Q: What are the two sequences?

A: The target is a tail assembly chaperone from Microbacterium sp. ZXX196: MAETAKKRPQDHKPKAPEKVEITIGDRTVPGKKVVVDGIEVRVPDEALDDFELLDDIRGFQDAQDASRLPSLVRRLVGAEWKTVMDGLRDKETGRVGVERASTFVMDLFEALAPNS

The starting binder is a nanobody: QVQLVESGGGVVQAGGSLRLSCAASGSIGGFNKWAWYRQAPGNVRRLVAAIYSIGGGTNYEDSVRGRFTISRDNAENTVSLQMNSLKPEDTAIYYCNVKQFGLSLREIEDSWGQGTQVTVSS

In silico complex, binder last:
Amino acid sequence: MAETAKKRPQDHKPKAPEKVEITIGDRTVPGKKVVVDGIEVRVPDEALDDFELLDDIRGFQDAQDASRLPSLVRRLVGAEWKTVMDGLRDKETGRVGVERASTFVMDLFEALAPNS
Amino acid sequence: QVQLVESGGGVVQAGGSLRLSCAASGSIGGFNKWAWYRQAPGNVRRLVAAIYSIGGGTNYEDSVRGRFTISRDNAENTVSLQMNSLKPEDTAIYYCNVKQFGLSLREIEDSWGQGTQVTVSS
Repeated sequence: MAETAKKRPQDHKPKAPEKVEITIGDRTVPGKKVVVDGIEVRVPDEALDDFELLDDIRGFQDAQDASRLPSLVRRLVGAEWKTVMDGLRDKETGRVGVERASTFVMDLFEALAPNS
Repeated sequence: QVQLVESGGGVVQAGGSLRLSCAASGSIGGFNKWAWYRQAPGNVRRLVAAIYSIGGGTNYEDSVRGRFTISRDNAENTVSLQMNSLKPEDTAIYYCNVKQFGLSLREIEDSWGQGTQVTVSS
């Protein structure tokens, strides 16, 4: 077996994401803080337990439907949407490119995963 | 279970080229990232290049940008790394990787090859 559980990709993995508390309205919930593409993002732990997020991801997986990306990002980053969009925005064109946003989402999932 | 097998490594003089190939033995989900990593002696394994299933994105380590090209063949279930203008600093074991993002966002299926040695002599 070429790939085994004994291969330890941890030697390329960044440290575990920083645990933080996040205020959502009048609630404070646990979450993680990560930096992806130079953008600091806080993601509530509860954002990953979201049936509608799974629907967006399935749209990607089954139909290659990039039109799901904005919804997916909004569900993951919530109130930090503007910060994330500003961080991804091309300074010359004023636009957020689909390729850069796609890469951001994939790398964000990787950064949030406890194992990779 | 996906098995990955690398090929194409070898010994080459500085300035030369090599093409690495990686074939998967099983099904790869549509939401995935293929990557090549490398590990030089005494160092950690580091990303060299990645190609993303959605949006057509690629990402390269700064030191290889413009010299290396990652490409994907969906029909053959393979990924390749064309390495041009090789330098002694590129000497490493190169590993193929695919990450498949499942329905559980807390799980990423992470598959690795055994590695193929690339040695660039000056």

Q: Where do they meet?

A: Mostly along the target's helices. Numbering each chain sequentially, binder Phe31 lies against a largely hydrophobic patch of target Phe60, Gln61, Met106 and Phe109, while binder Lys33 pairs with the target's acidic Asp107 and Glu110. All structures and binding outcomes here come from computation, not measurement.

Q: The first trial changes binder Asn59, a CDR2 residue with no stable contact, to Lys. Does that leave binding unchanged?

A: No, predicted binding goes up. The pose shifts and Lys59 forms a salt bridge with target Asp107, so charge pairing probably helps. This becomes the reference, the best design so far, on which trials build.

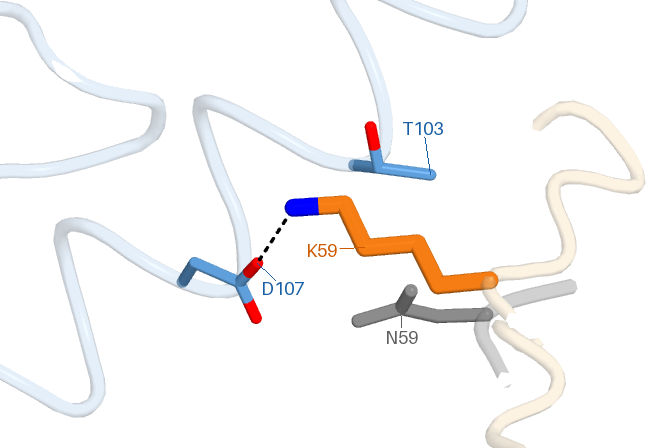
Asn59 to Lys beside target Thr103 and Asp107, with the old side chain gray, the new one orange and target residues blue. In every panel, a dashed line is a polar contact in that particular model; the text counts only contacts that most of the models share.

Q: In CDR3, Phe101 touches target Met106 and Phe109, and its backbone hydrogen-bonds to Gln61. Does Phe101 to Trp weaken the interaction?

A: No, the modelled interaction is essentially unaffected. Trp101 meets target Met106, Phe109 and Glu110 but loses the hydrogen bond, so gains and losses may cancel. Phe101 stays.

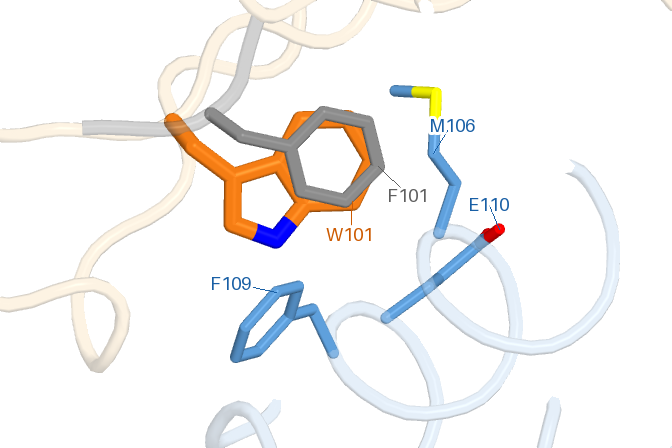
Phe101 to Trp, with target Met106, Phe109 and Glu110.

Q: Binder Leu103 only grazes target Leu54. With Leu103 to Val, would the complex be more or less stable?

A: About equally stable, as predicted here. Valine grazes the same residue, suggesting neither contributes much in this pose. The reference stands.

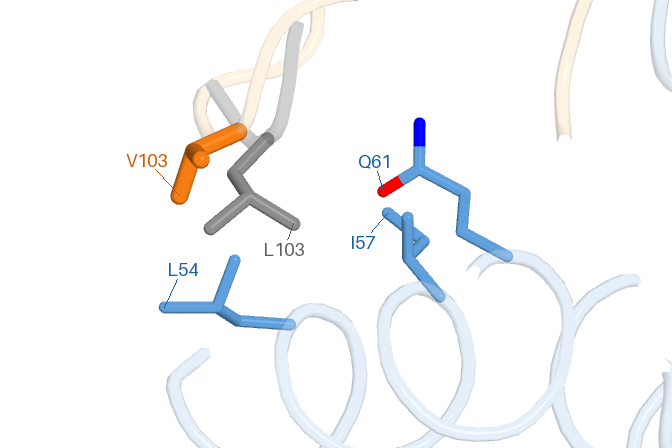
Leu103 to Val, with target Leu54, Ile57 and Gln61.

Q: From that same light contact, does Leu103 to Met help or hurt?

A: Neither, in the prediction. The longer methionine reaches target Arg58, apparently to little benefit, and is not kept.

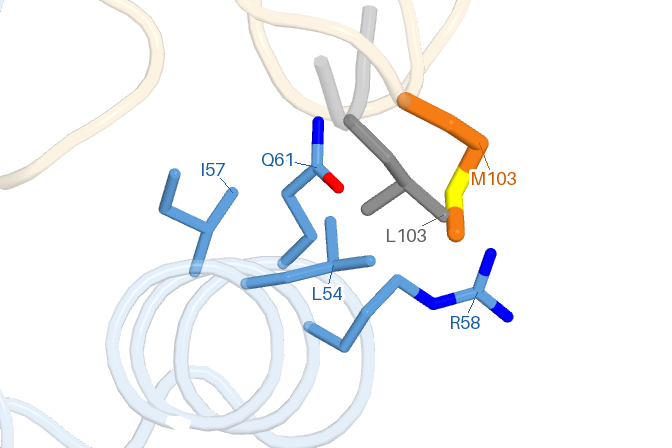
Leu103 to Met, with target Leu54, Ile57, Arg58 and Gln61.

Q: Binder Lys59 pairs with target Asp107. Should Lys59 to Tyr be avoided?

A: Yes, predicted binding drops. Tyrosine rests against target Arg8, which seems a poor exchange for the salt bridge. Lys59 stays.

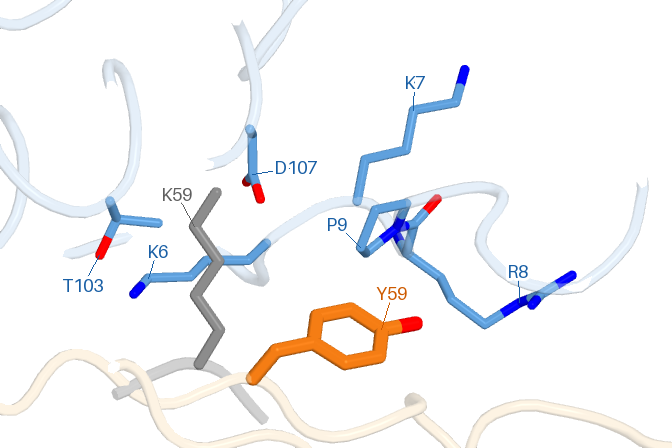
Lys59 to Tyr, with target residues including Arg8 and Asp107.

Q: Ser104, in CDR3, has no lasting target contact. Does Ser104 to His leave binding unchanged?

A: No, computed binding goes up, and His104 joins the reference. The contacts don't explain it: histidine finds no steady partner either, and binder Lys99 loses its salt bridge to target Glu110.

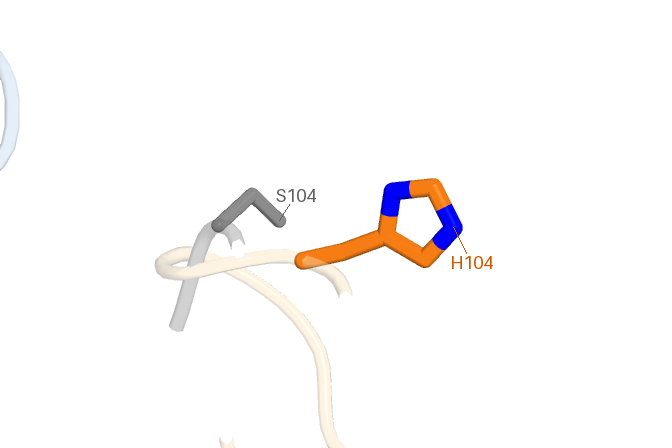
Ser104 to His, with no target residue close enough to draw.

Q: Binder Gly102 brushes target Ile57 and Gln61. Does Gly102 to Gln weaken the interaction?

A: No, the predicted interaction tightens, so Gln102 is kept. It only skims target Gln61, but the pose shifts: binder Leu103 settles against target Ile57 and Phe60, and binder Lys99 regains its salt bridge, though some contacts with target Phe109 and Leu53 go. Replacing flexible glycine may favor a better-fitting loop shape.

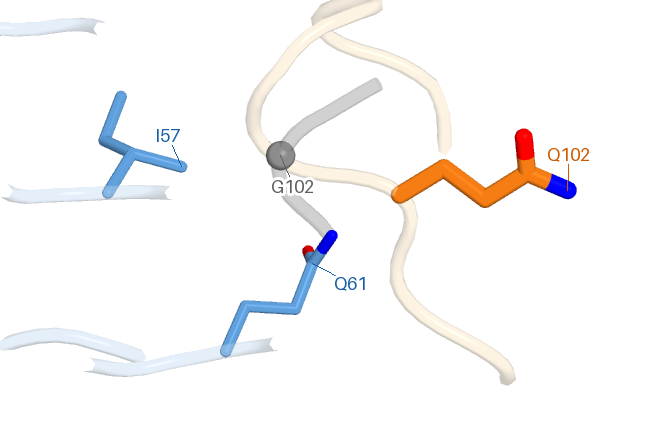
Gly102 to Gln, with target Ile57 and Gln61.

Q: Phe31, in CDR1, touches target Phe60, Gln61 and Met106, and binder Phe101 shares Met106. With Phe31 to Trp and Phe101 to Leu, would the complex be more or less stable?

A: Less stable in the model, so neither is kept. Trp31 adds target Ile57, Leu72 and Val105, and Leu101 moves to Phe109. But the pose shifts, and binder Leu103 loses target Phe60 and Gln61. That may be the cost, though neither mutation can be blamed alone.

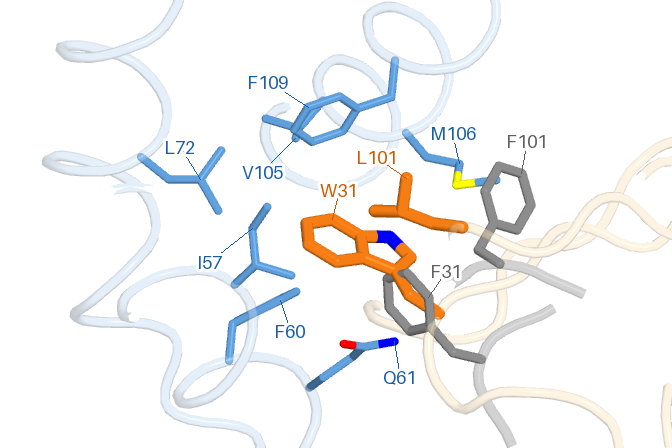
Phe31 to Trp and Phe101 to Leu, with target residues including Phe60, Gln61, Met106 and Phe109.

Q: Binder Leu103 now contacts target Ile57, Phe60, Gln61 and Phe109, while Phe101 rests on Met106. Does Leu103 to Ala with Phe101 to Trp help or hurt?

A: It hurts predicted binding, and the reference stands. In a shifted pose, Trp101 contacts target Gln61, Met106 and Phe109, but Ala103 scarcely reaches Ile57 and Gln61. Lost leucine packing is a plausible cause, since Trp101 alone is neutral, albeit in an earlier reference.

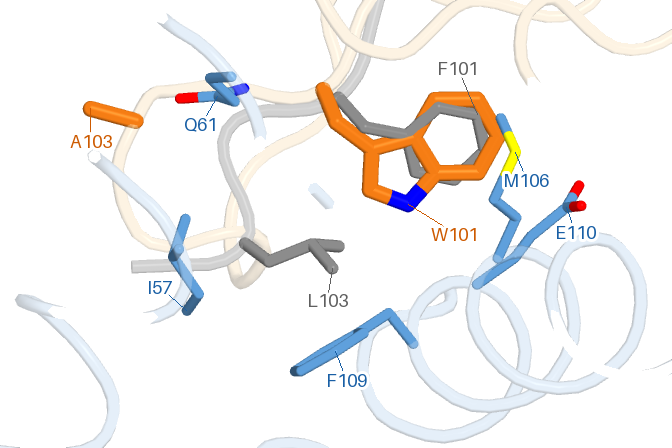
Leu103 to Ala and Phe101 to Trp near target Ile57, Gln61, Met106 and Phe109, with the old binder laid onto the new pose.

Q: Tyr52, in CDR2, lies against target Thr103, Met106 and Asp107, hydrogen-bonding to the last. Should Tyr52 to Ala be avoided, paired with Phe101 to Trp beside target Met106?

A: Yes, predicted binding drops sharply, and both are discarded. The binder cannot be placed reliably, so its new contacts are unknown. Losing tyrosine's ring and hydroxyl is the likely cause, though that mutation isn't tested alone.

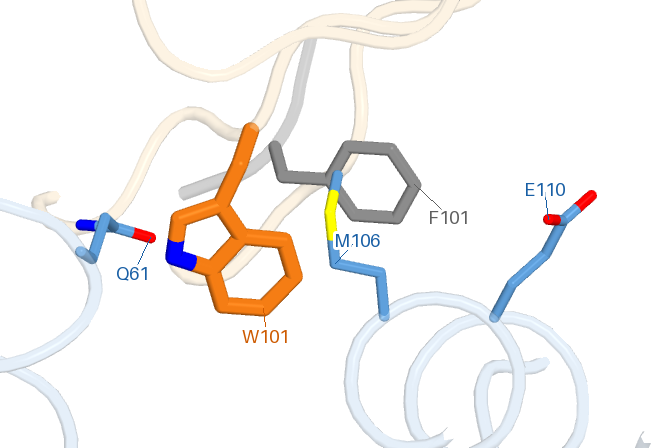
Phe101 to Trp near target Gln61, Met106 and Glu110, with the variant laid onto the earlier design's pose.

Q: Binder Asp110, in CDR3, has no steady partner. Does Asp110 to Asn leave binding unchanged?

A: Yes, predicted binding is about the same. Asn110 touches Ser116 at the target's end, seemingly too peripheral to matter. The reference stands.

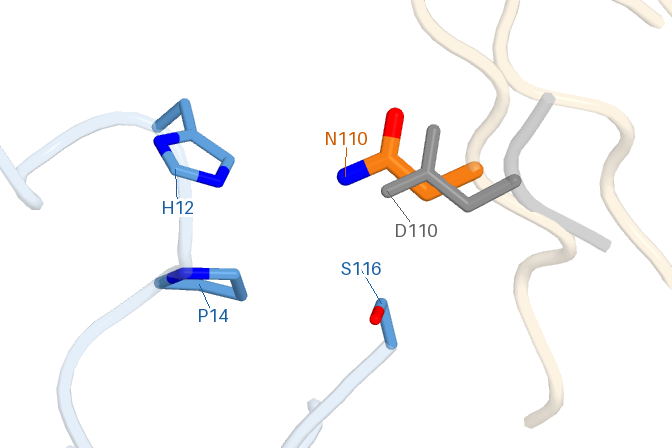
Asp110 to Asn, with target His12, Pro14 and Ser116.

Q: In CDR2, Ile54 contacts target Phe60 and Gln64, and Gly55 just reaches Glu99. Do Ile54 to Phe and Gly55 to Leu weaken the interaction?

A: No, the modelled interaction tightens, and both enter the reference. Phe54 keeps those contacts and adds target Ala66 and Ser102, while Leu55 covers Val98 and Glu99. The larger hydrophobic side chains probably bury more surface, but their shares can't be separated.

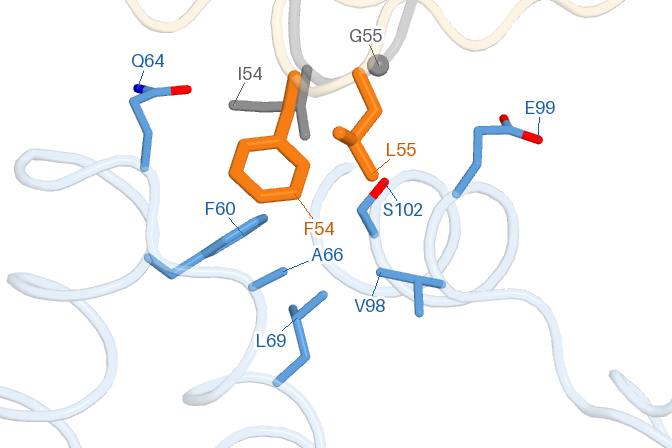
Ile54 to Phe and Gly55 to Leu, with target residues including Phe60, Ala66, Val98 and Ser102.

Q: Binder Phe101 still rests on target Met106. With Phe101 to Gln, would the complex be more or less stable?

A: Less stable, by prediction. The pose shifts and Gln101 meets target Phe109 instead. A polar amide probably covers this greasy surface less well than an aromatic ring. Phe101 stays.

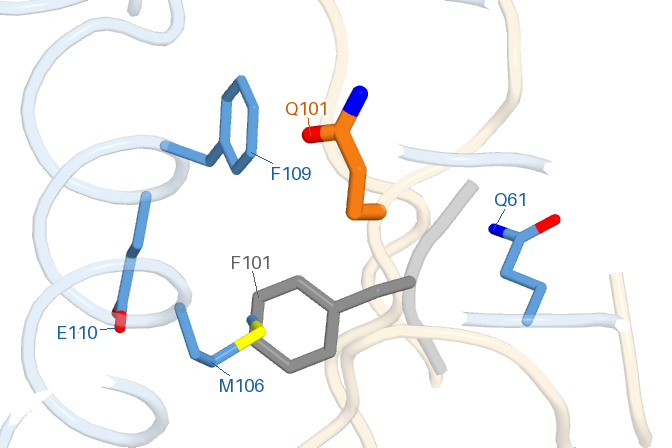
Phe101 to Gln, with target Gln61, Met106, Phe109 and Glu110.

Q: Binder Phe31 touches target Phe60, Gln61 and Met106, while binder Asp110 remains unpartnered. Does Phe31 to Leu with Asp110 to Asn help or hurt?

A: It helps predicted binding, and both are kept. Leu31 holds the same three partners, and Asn110 has no steady one. The earlier neutral result for Asn110 points tentatively to leucine fitting better, but the contacts don't show why.

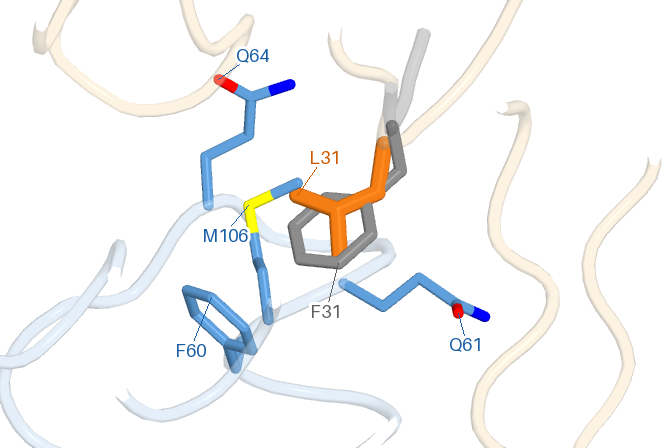
Phe31 to Leu, with target Phe60, Gln61, Gln64 and Met106.

Q: Binder Arg106, in CDR3, leans on target Leu48. Should Arg106 to Met be avoided?

A: Not necessarily; it's predicted to be neutral. Methionine keeps that contact and adds target Phe109 and Leu112, so more contact need not mean improvement. Arg106 stays.

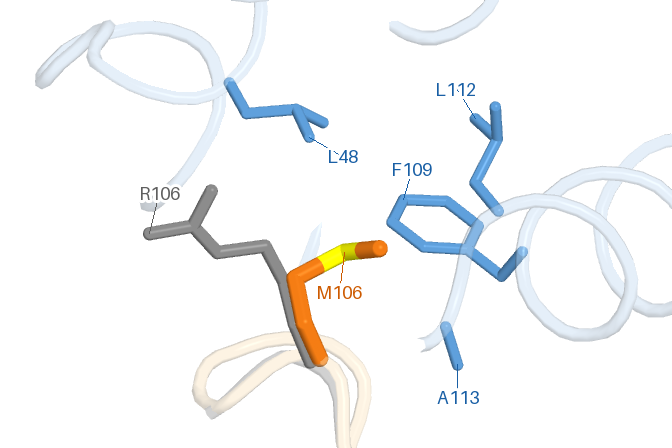
Arg106 to Met, with target Leu48, Phe109, Leu112 and Ala113.

Q: Binder Leu31 contacts target Phe60, Gln61 and Met106, and binder Phe101 contacts Met106 and Glu110. Do Leu31 to Ile and Phe101 to Gly leave binding unchanged?

A: No, computed binding goes down, and neither is kept. Ile31 makes no lasting contact, and Gly101 offers only a backbone hydrogen bond to target Gln61. Lost packing at either position could be responsible.

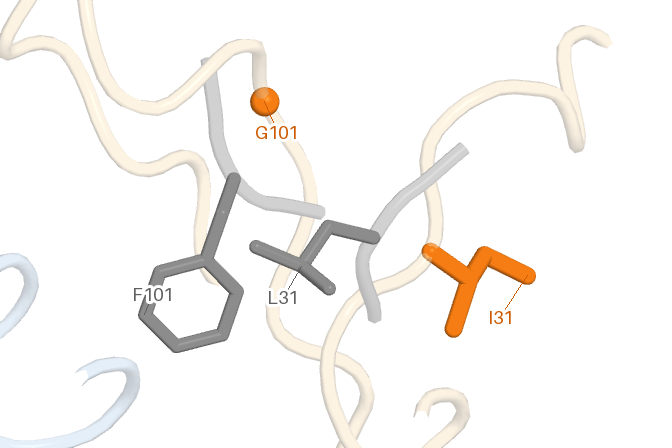
Leu31 to Ile and Phe101 to Gly, with the old binder laid onto the new pose and no target residue near enough to draw.

Q: Which design is best overall?

A: The one carrying Leu31, Phe54, Leu55, Lys59, Gln102, His104 and Asn110, with a confidently modelled interface and far better predicted binding than the start: QVQLVESGGGVVQAGGSLRLSCAASGSIGGLNKWAWYRQAPGNVRRLVAAIYSFLGGTKYEDSVRGRFTISRDNAENTVSLQMNSLKPEDTAIYYCNVKQFQLHLREIENSWGQGTQVTVSS

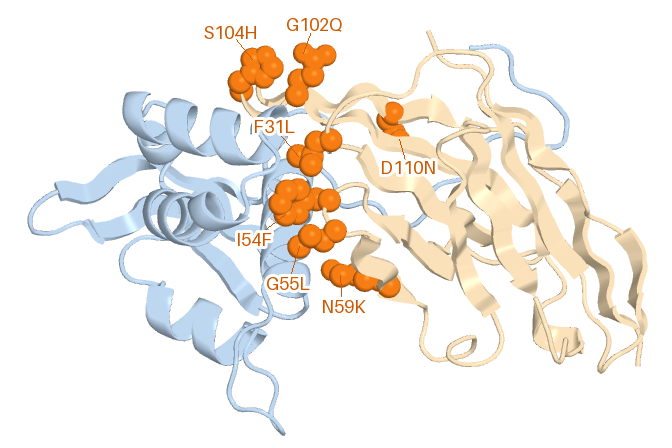
The final complex, target pale blue and binder pale orange, with side chains that differ from the start as orange spheres.

Q: What does this target want from a binder?

A: The predictions favor hydrophobic cover around target Phe60 and Met106, from binder Leu31, Phe54, Leu103 and an aromatic ring at 101, with Leu55 extending it to target Val98. They favor lysines at binder 33, 59 and 99 facing target Asp107 and Glu110, and binder Tyr52 hydrogen-bonding to Asp107. In CDR3, Gln102 may shape the loop, while His104 and the Leu103 backbone end up hydrogen-bonded to target Gln61.

They disfavor tyrosine at binder 59, glutamine at 101, and the combinations that cut Tyr52, Phe101 or Leu103 down to alanine or glycine. Bulk alone is no guide: the variant with Trp31 reaches more target residues from that position yet fares worse.